Mutating a minibinder against a putative antidote protein

The target is a putative addiction module antidote protein from Piscirickettsiaceae, and the sequence used here may be just one domain of it. The binding site combines an extended stretch at its N-terminus with the helices that follow.

The target sequence is: MKTKPYNPFDHLLNRDEISEYLTAAIEDDDPTVFITALGHVIRHKGVAATAKESGLNRESLYKFISGKTKPQWNTVSKLTHSMGVKLTASM

The starting design, a minibinder of 90 residues, is: SDEDELLEAQKELVEALKDKKASPKKIVKKVKRALKLQAKVEGIPFDDEEEDEEDDAGALIALDRIKRKFDAASGGKGMYLPEDLLAKLQ

Co-folded model of the target and the binder:
Amino acid sequence: MKTKPYNPFDHLLNRDEISEYLTAAIEDDDPTVFITALGHVIRHKGVAATAKESGLNRESLYKFISGKTKPQWNTVSKLTHSMGVKLTASM
Amino acid sequence: SDEDELLEAQKELVEALKDKKASPKKIVKKVKRALKLQAKVEGIPFDDEEEDEEDDAGALIALDRIKRKFDAASGGKGMYLPEDLLAKLQ
Repeated sequence: MKTKPYNPFDHLLNRDEISEYLTAAIEDDDPTVFITALGHVIRHKGVAATAKESGLNRESLYKFISGKTKPQWNTVSKLTHSMGVKLTASM
Repeated sequence: SDEDELLEAQKELVEALKDKKASPKKIVKKVKRALKLQAKVEGIPFDDEEEDEEDDAGALIALDRIKRKFDAASGGKGMYLPEDLLAKLQ
């Protein structure tokens, strides 16, 4: 039987749960949880589409998805804006 | 056999992924079962005894942790599915 690698996030984010997922991720005490969640959303939407929508180059997006580098705030900001994610502060 | 159990778990996962009524929480449970069985078939030490999450967002966050843990335990090979089952997911 021939097998192929499978990433379950490829299909789980087809539903209208992306907003709830990202909300839960940013509320986590570990800041890498949100960065990882954004990576899954980028992979789900597609790197090419995300680059076009955010204005980021593909190299920056691949570095982001890899999780091997600490992302610059500019990168996070462009991604969240292109996805329609609004970050709010409460005091 | 372990291979037969794995194939059945993979079929159940694919059917849940095709079912528009199945929640992410339900699907994550089936992913966990499939990974446990894949680890057993491959002889990979993989121990995930965490509780199931109560909501979909929590389940997705837990899945990320479980997937990273399995990717490390499997030497980067990661989760797999039979190609004929994957074809059903188009």

The binder's third helix lies across the target's helices, a short binder strand pairs with the target's N-terminal stretch, and the loop after the binder's first helix meets target R15. All structures here are predicted, and every effect on binding is a model's judgment of the interface, not a measurement. Each variant is compared with the parent sequence, the best design up to that point. Mutations are always in the binder.

The first variant is L86M, in the fourth helix, where leucine rests against target K4 and Y6. The mutation is predicted to be harmless, and the parent sequence stays. Methionine touches the same residues, which suggests that either hydrophobic side chain can cover this patch.

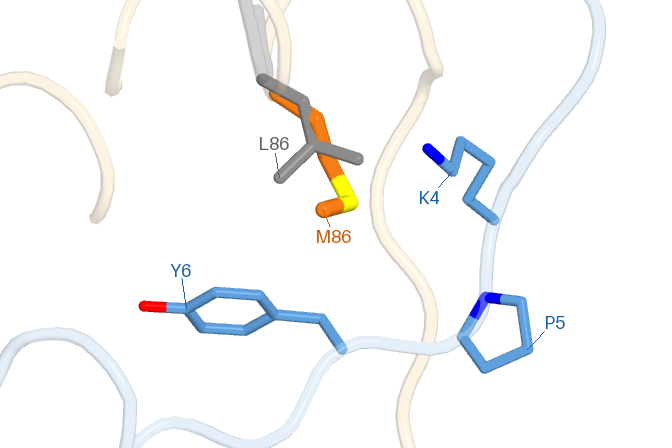
L86M near target K4, P5 and Y6, with the old side chain in gray, the new one in orange and target residues in blue. Throughout, dashed lines are the polar contacts of just the one model drawn; the text counts only contacts that most of the models share.

R68D reverses the charge of a third-helix arginine that only grazes target T36. Predicted affinity is about the same, so it is not kept. Aspartate makes no lasting contact, while binder R65 gains a salt bridge to target D28 and binder K67 leaves target P8. The arginine seems to contribute little at this stage.

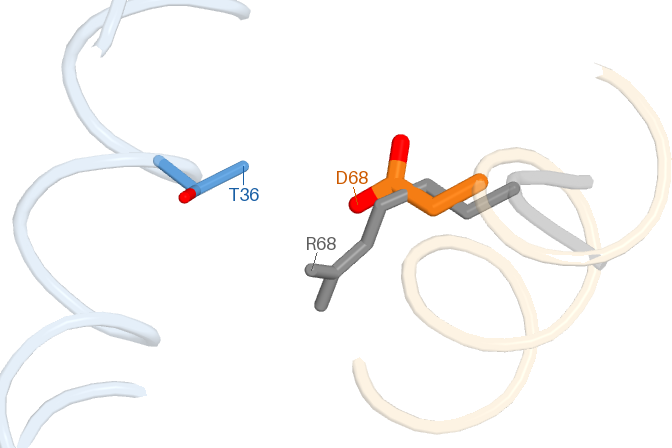
R68D beside target T36.

P82S replaces a proline in the binder's strand that leans on target M1. The variant is predicted to bind about as well, and is set aside. Serine still touches M1, so the proline ring appears dispensable. Elsewhere, binder D56 is no longer close to target E17.

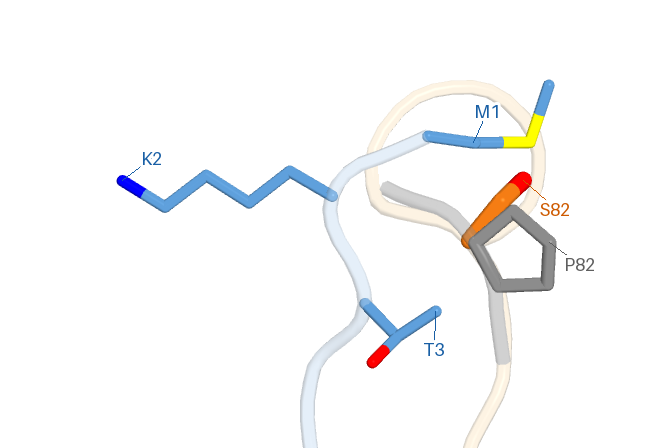
P82S with target M1, K2 and T3.

D56N neutralizes a third-helix aspartate that sits near another negative charge, target E17. By the model, binding is no more or less likely, and the parent sequence is unchanged. Asparagine finds no stable partner, though binder R65 pairs with target D28 and binder R68 hydrogen-bonds to target T36. Removing the apparent repulsion is not enough here.

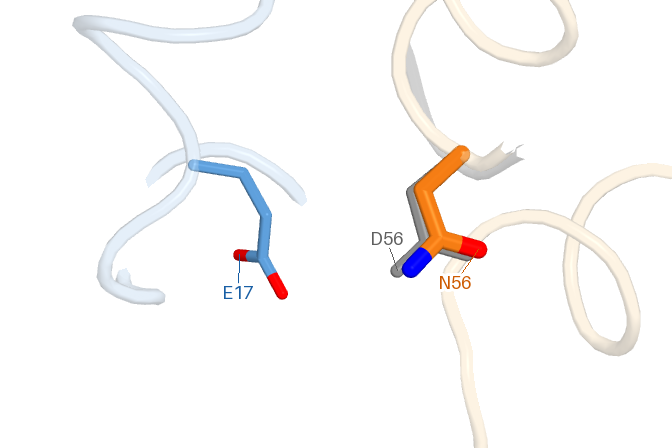
D56N next to target E17.

K21L+Y80W+E83D changes a loop lysine that brushes target R15, a strand tyrosine lying against target T3, and a glutamate that touches target K2, T3 and K4 and shares a backbone hydrogen bond with K2. This variant is predicted to bind worse and is dropped. The model cannot place it on the target with confidence, so there are no new contacts to read. Disturbed strand pairing is a possibility, but no single mutation can be blamed.

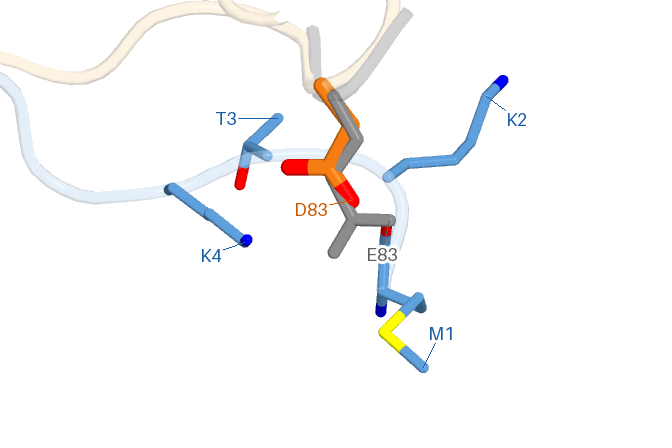
E83D with target M1, K2, T3 and K4.

K67Y puts an aromatic ring on the third helix, where lysine lies against target N7 and P8. Predicted affinity hardly moves, and lysine is retained. Tyrosine keeps both contacts and adds a hydrogen bond to the backbone of target Y6. An extra hydrogen bond need not be a gain, perhaps because it only replaces one made with water.

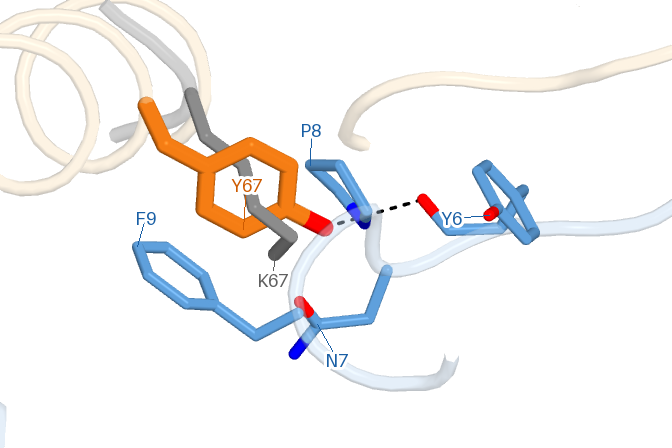
K67Y alongside target Y6, N7, P8 and F9.

D19A+A22L+V31I alters two loop residues whose backbones hydrogen-bond to target R15, and a second-helix valine touching target P8. The combination is predicted to be harmless but is not carried forward. Isoleucine still meets P8, while both loop positions let go of R15. Binder L17 leaves target Y6, and binder R68 gains a hydrogen bond to target T36. The loop apparently tolerates some loosening.

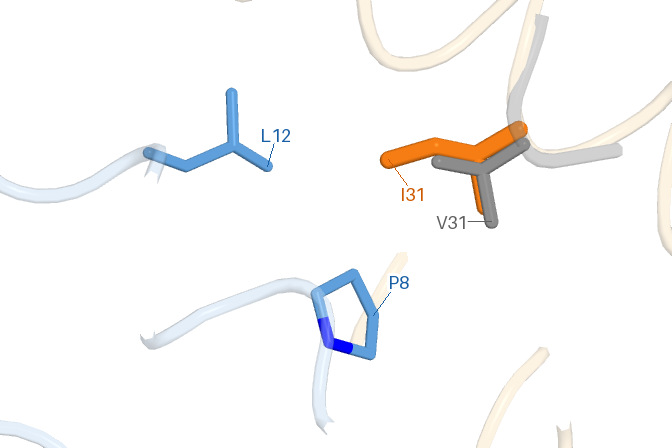
V31I near target P8 and L12.

D64N swaps acid for amide in the middle of the third helix, where aspartate touches target F9 and hydrogen-bonds to target H40. The variant is predicted to bind far better and becomes the parent sequence. Asparagine now hydrogen-bonds to target Y21 and the backbone of target V33, and nestles against V33 and T36. Binder R65 gains a salt bridge to target D28 and a contact with V33, and binder R68 reaches target T32.

The likely explanation is that this largely nonpolar pocket is a costly place for a charge. An amide is neutral and, unlike a carboxylate, can donate a hydrogen bond to a backbone carbonyl. The R65 salt bridge has already appeared without a predicted gain, so it is unlikely to be the main cause.

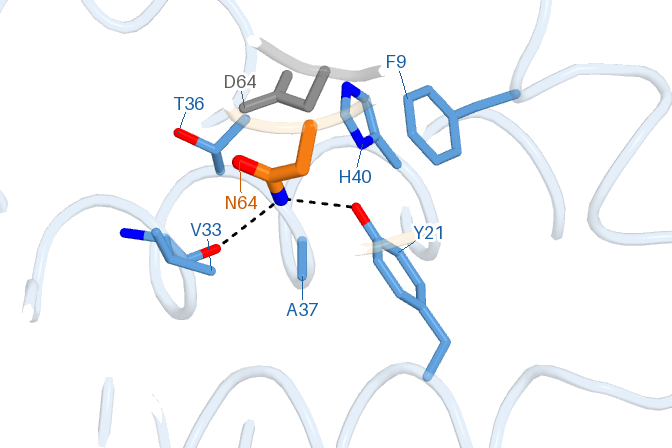
D64N among target F9, Y21, V33, T36, A37 and H40.

D71A trims an aspartate farther along the third helix that has no regular contact with the target. Predicted affinity is far lower, and the mutation is rejected. Alanine makes no contact either, but binder K67 loses target N7 and binder M79 loses target P8. Direct contacts do not explain the result; the aspartate may help hold neighboring parts of the binder in position.

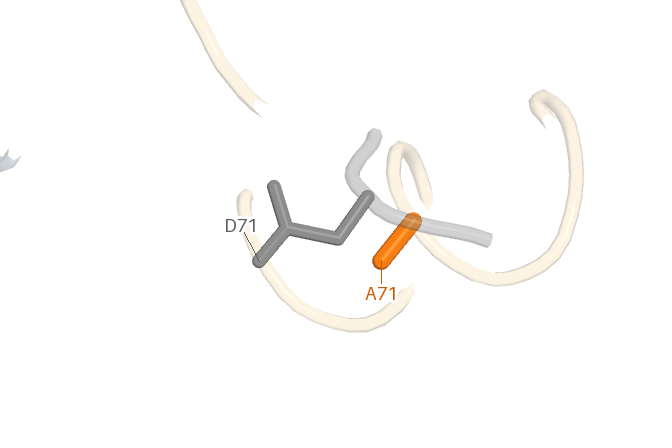
D71A, with no target residue close enough to be drawn.

L17I changes a first-helix leucine that touches target Y6 and, in the current parent sequence, hydrogen-bonds through its backbone to target R15. The model finds binding about equally likely, so leucine stays. Isoleucine preserves these interactions and also reaches target H11. Either branching pattern seems to fit.

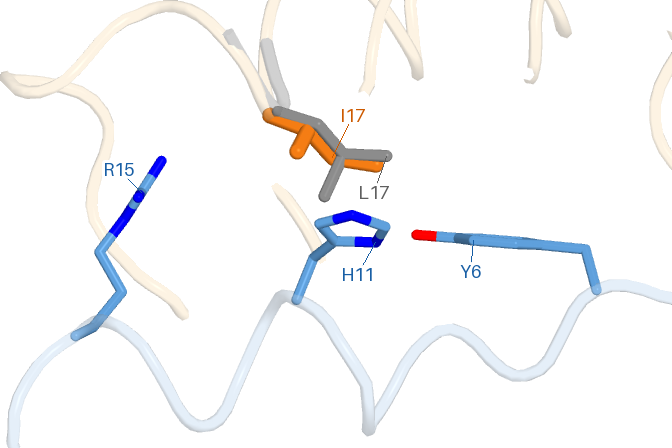
L17I with target Y6, H11 and R15.

P24V replaces a proline near the start of the second helix that sits against target R15 and E17. This mutation is predicted to be helpful, and it joins D64N in the parent sequence. Valine keeps R15 and trades E17 for target L12. A nonpolar side chain is plausibly better matched to leucine than to glutamate, although removing proline could also let the backbone adjust.

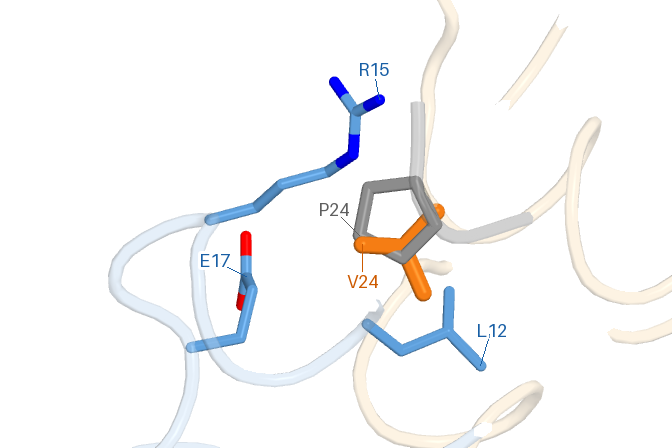
P24V facing target L12, R15 and E17.

N64M+K67M+L86Y changes the asparagine bonded to target Y21 and V33, the lysine now touching target N7, P8 and F9, and the leucine over target K4 and Y6. The variant is less likely to bind, by the model, and is discarded. M64 spreads across target F9, Y21, V33, T36, A37 and H40 but loses the hydrogen bonds. M67 keeps only P8, and Y86 keeps the leucine's partners. Binder R68 gains hydrogen bonds to target T32 and T36, while binder I61 and R65 lose V33 and binder L63 loses P8. Filling the pocket may not make up for its lost polar bonds, though the other mutations could share the blame.

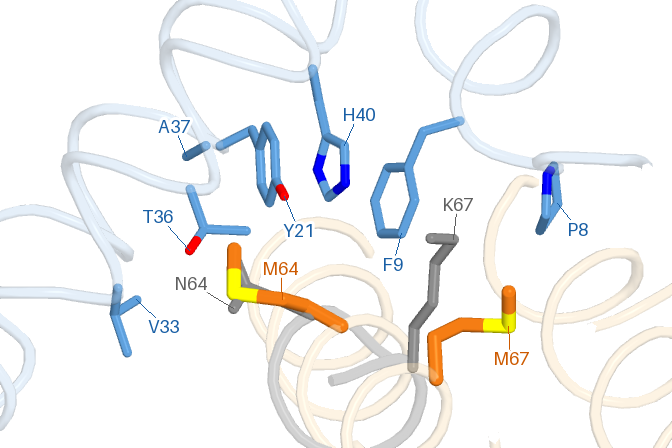
N64M+K67M with target P8, F9, Y21, V33, T36, A37 and H40.

V31A+D56N+I61V shrinks the valine on target P8, neutralizes the aspartate near target E17, and shortens a third-helix isoleucine touching target Y21, A24, A25 and V33. Predicted affinity is higher, and all three mutations enter the parent sequence. N56 now rests against E17 and hydrogen-bonds to it. V61 keeps its partners except V33, A31 has no lasting contact, and binder M79 no longer leans on target Y6. The smaller side chains may let the binder settle so that N56 reaches E17. D56N alone made no predicted difference earlier, so the credit belongs to the combination.

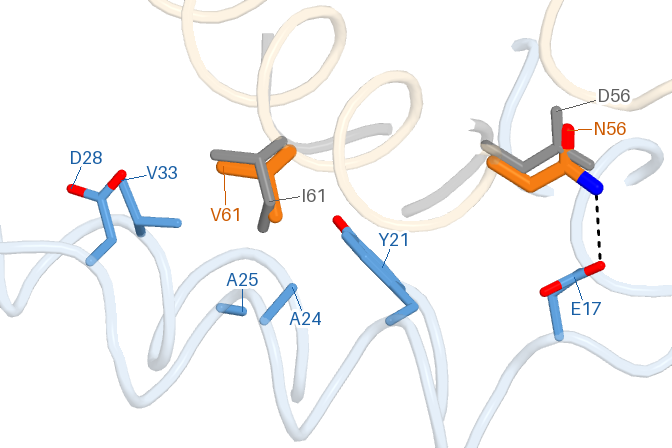
I61V+D56N with target E17, Y21, A24, A25, D28 and V33.

L17G+D19L+E83Q alters the leucine on target Y6, the loop aspartate, and the glutamate against target K2 and K4; the first two also bond to target R15 through their backbones. The set is predicted to be very harmful and is not kept. G17 and L19 lose their contacts, binder A16 loses its bond to R15, and binder N56 no longer rests on target E17. Q83 retains K4 and the backbone bond to K2, and binder M79 regains Y6. Glycine removes a hydrophobic side chain and tends to weaken helices, making it a plausible but unproven culprit.

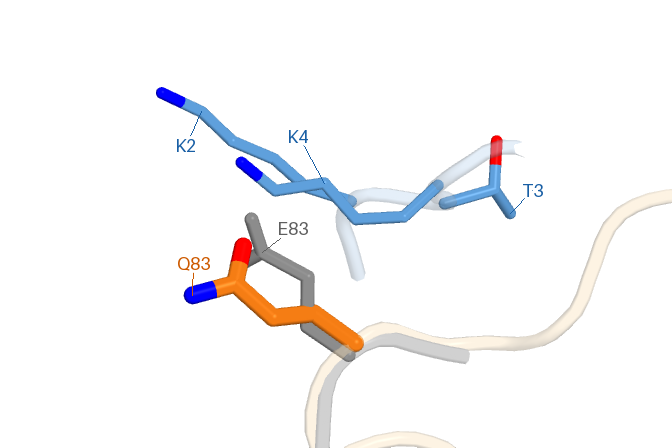
E83Q beside target K2, T3 and K4.

L17I+A22F+R65Y changes that same leucine, a loop alanine whose backbone bonds to target R15, and the arginine that pairs with target D28 and touches target V33. The variant is predicted to bind worse, so the parent sequence stands. I17 again adds target H11, and F22 keeps its backbone bond. Y65 hydrogen-bonds to D28 and touches target D30 and V33, but cannot form a salt bridge. Since L17I alone looked harmless, the lost charge or the bulky loop residue is the likelier cause.

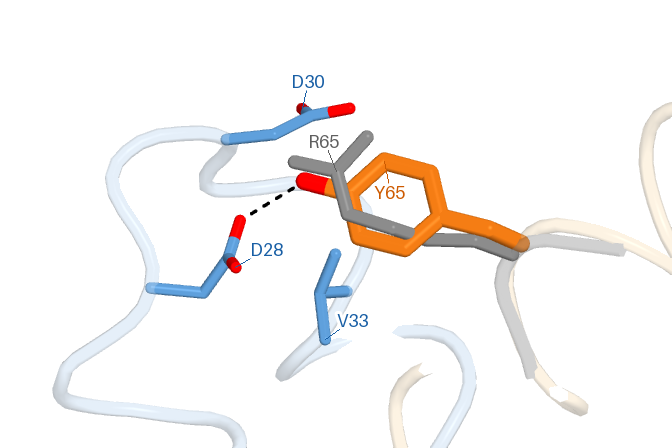
R65Y near target D28, D30 and V33.

D19E+I27W+L89K replaces the loop aspartate bonded to target R15, a second-helix isoleucine on target L12, and a fourth-helix leucine covering target Y6 and H11. By the model, binding is much less likely, and the variant is dropped. E19 and K89 make no stable contacts, and W27 meets target P8 and H11 instead of L12. Binder L17 gains H11, but binder A16, L17 and K20 all lose their backbone bonds to R15. Tryptophan may pry the loop away, while lysine is a poor cover for aromatic rings; the effects cannot be separated.

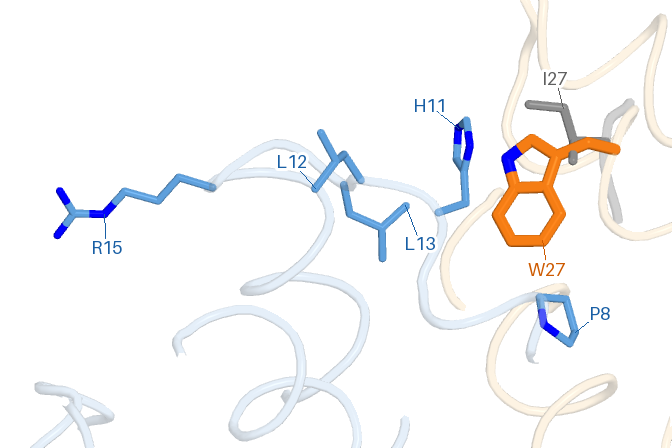
I27W among target P8, H11, L12, L13 and R15.

R68L replaces an arginine that now forms a salt bridge with target D30 and lies against target T32 and T36. Predicted affinity is lower, and arginine stays. Leucine keeps only T32; elsewhere, binder V24 loses target L12 and binder I27 gains target R15. The lost salt bridge is the likely cost. R68D was tolerated when the arginine was hardly engaged, which suggests that a position's value depends on the rest of the design.

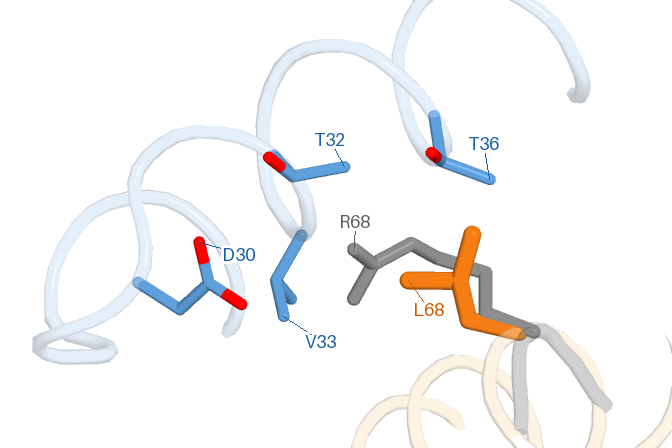
R68L with target D30, T32, V33 and T36.

A16L+D19M+N64V changes two residues whose backbones bond to target R15, along with the asparagine bonded to target Y21 and V33. This variant is predicted to bind far worse and is rejected. L16 loses contact and M19 only skims R15. V64 touches target F9, Y21, V33 and T36 without hydrogen bonds. Binder R65 loses V33, and binder R68 loses its salt bridge to target D30 and trades its packing against target T32 for a hydrogen bond. Damage at both the loop and the pocket could contribute.

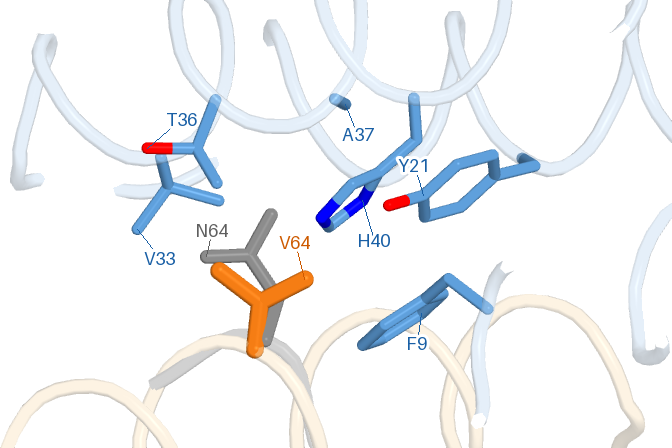
N64V among target F9, Y21, V33, T36, A37 and H40.

The best design overall is P24V+V31A+D56N+I61V+D64N. It has a confidently modelled interface and is predicted to bind far better than the starting design.

Its sequence is: SDEDELLEAQKELVEALKDKKASVKKIVKKAKRALKLQAKVEGIPFDDEEEDEEDNAGALVALNRIKRKFDAASGGKGMYLPEDLLAKLQ

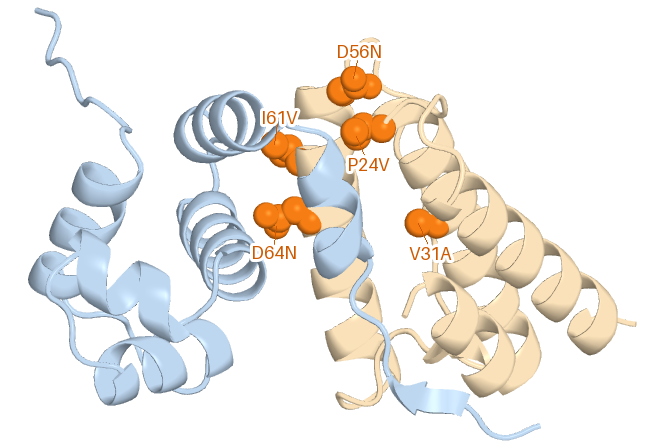
The final complex, with the target in pale blue, the binder in pale orange and side chains that differ from the start as orange spheres.

Against this target, the predictions favor a third helix with a neutral amide at binder position 64, hydrogen-bonded to target Y21 and the V33 backbone. Aspartate scores far below it, and both variants with a hydrophobic residue there are predicted to bind worse, though they carry other mutations. Around it, nonpolar binder L60, V61 and L63 cover target P8, F9, L12, Y21, A24 and A25. The target's acidic edge appears to suit arginine at binder position 68, facing D30, and probably at 65, facing D28. Binder N56 suits target E17 in the company of A31 and V61.

The predictions also favor modest hydrophobic side chains at binder positions 24 and 27 against target L12, and at 17, 86 and 89 around target Y6. The modelled interface keeps backbone hydrogen bonds from binder M79, L81 and E83 to the target's N-terminal stretch, and from the first loop region to target R15. The changes to avoid are stripping binder D71, even though it makes no steady target contact, and removing an engaged R68. Glycine at 17, tryptophan at 27 and lysine at 89 also deserve caution, though each appears only within a combination predicted to be harmful.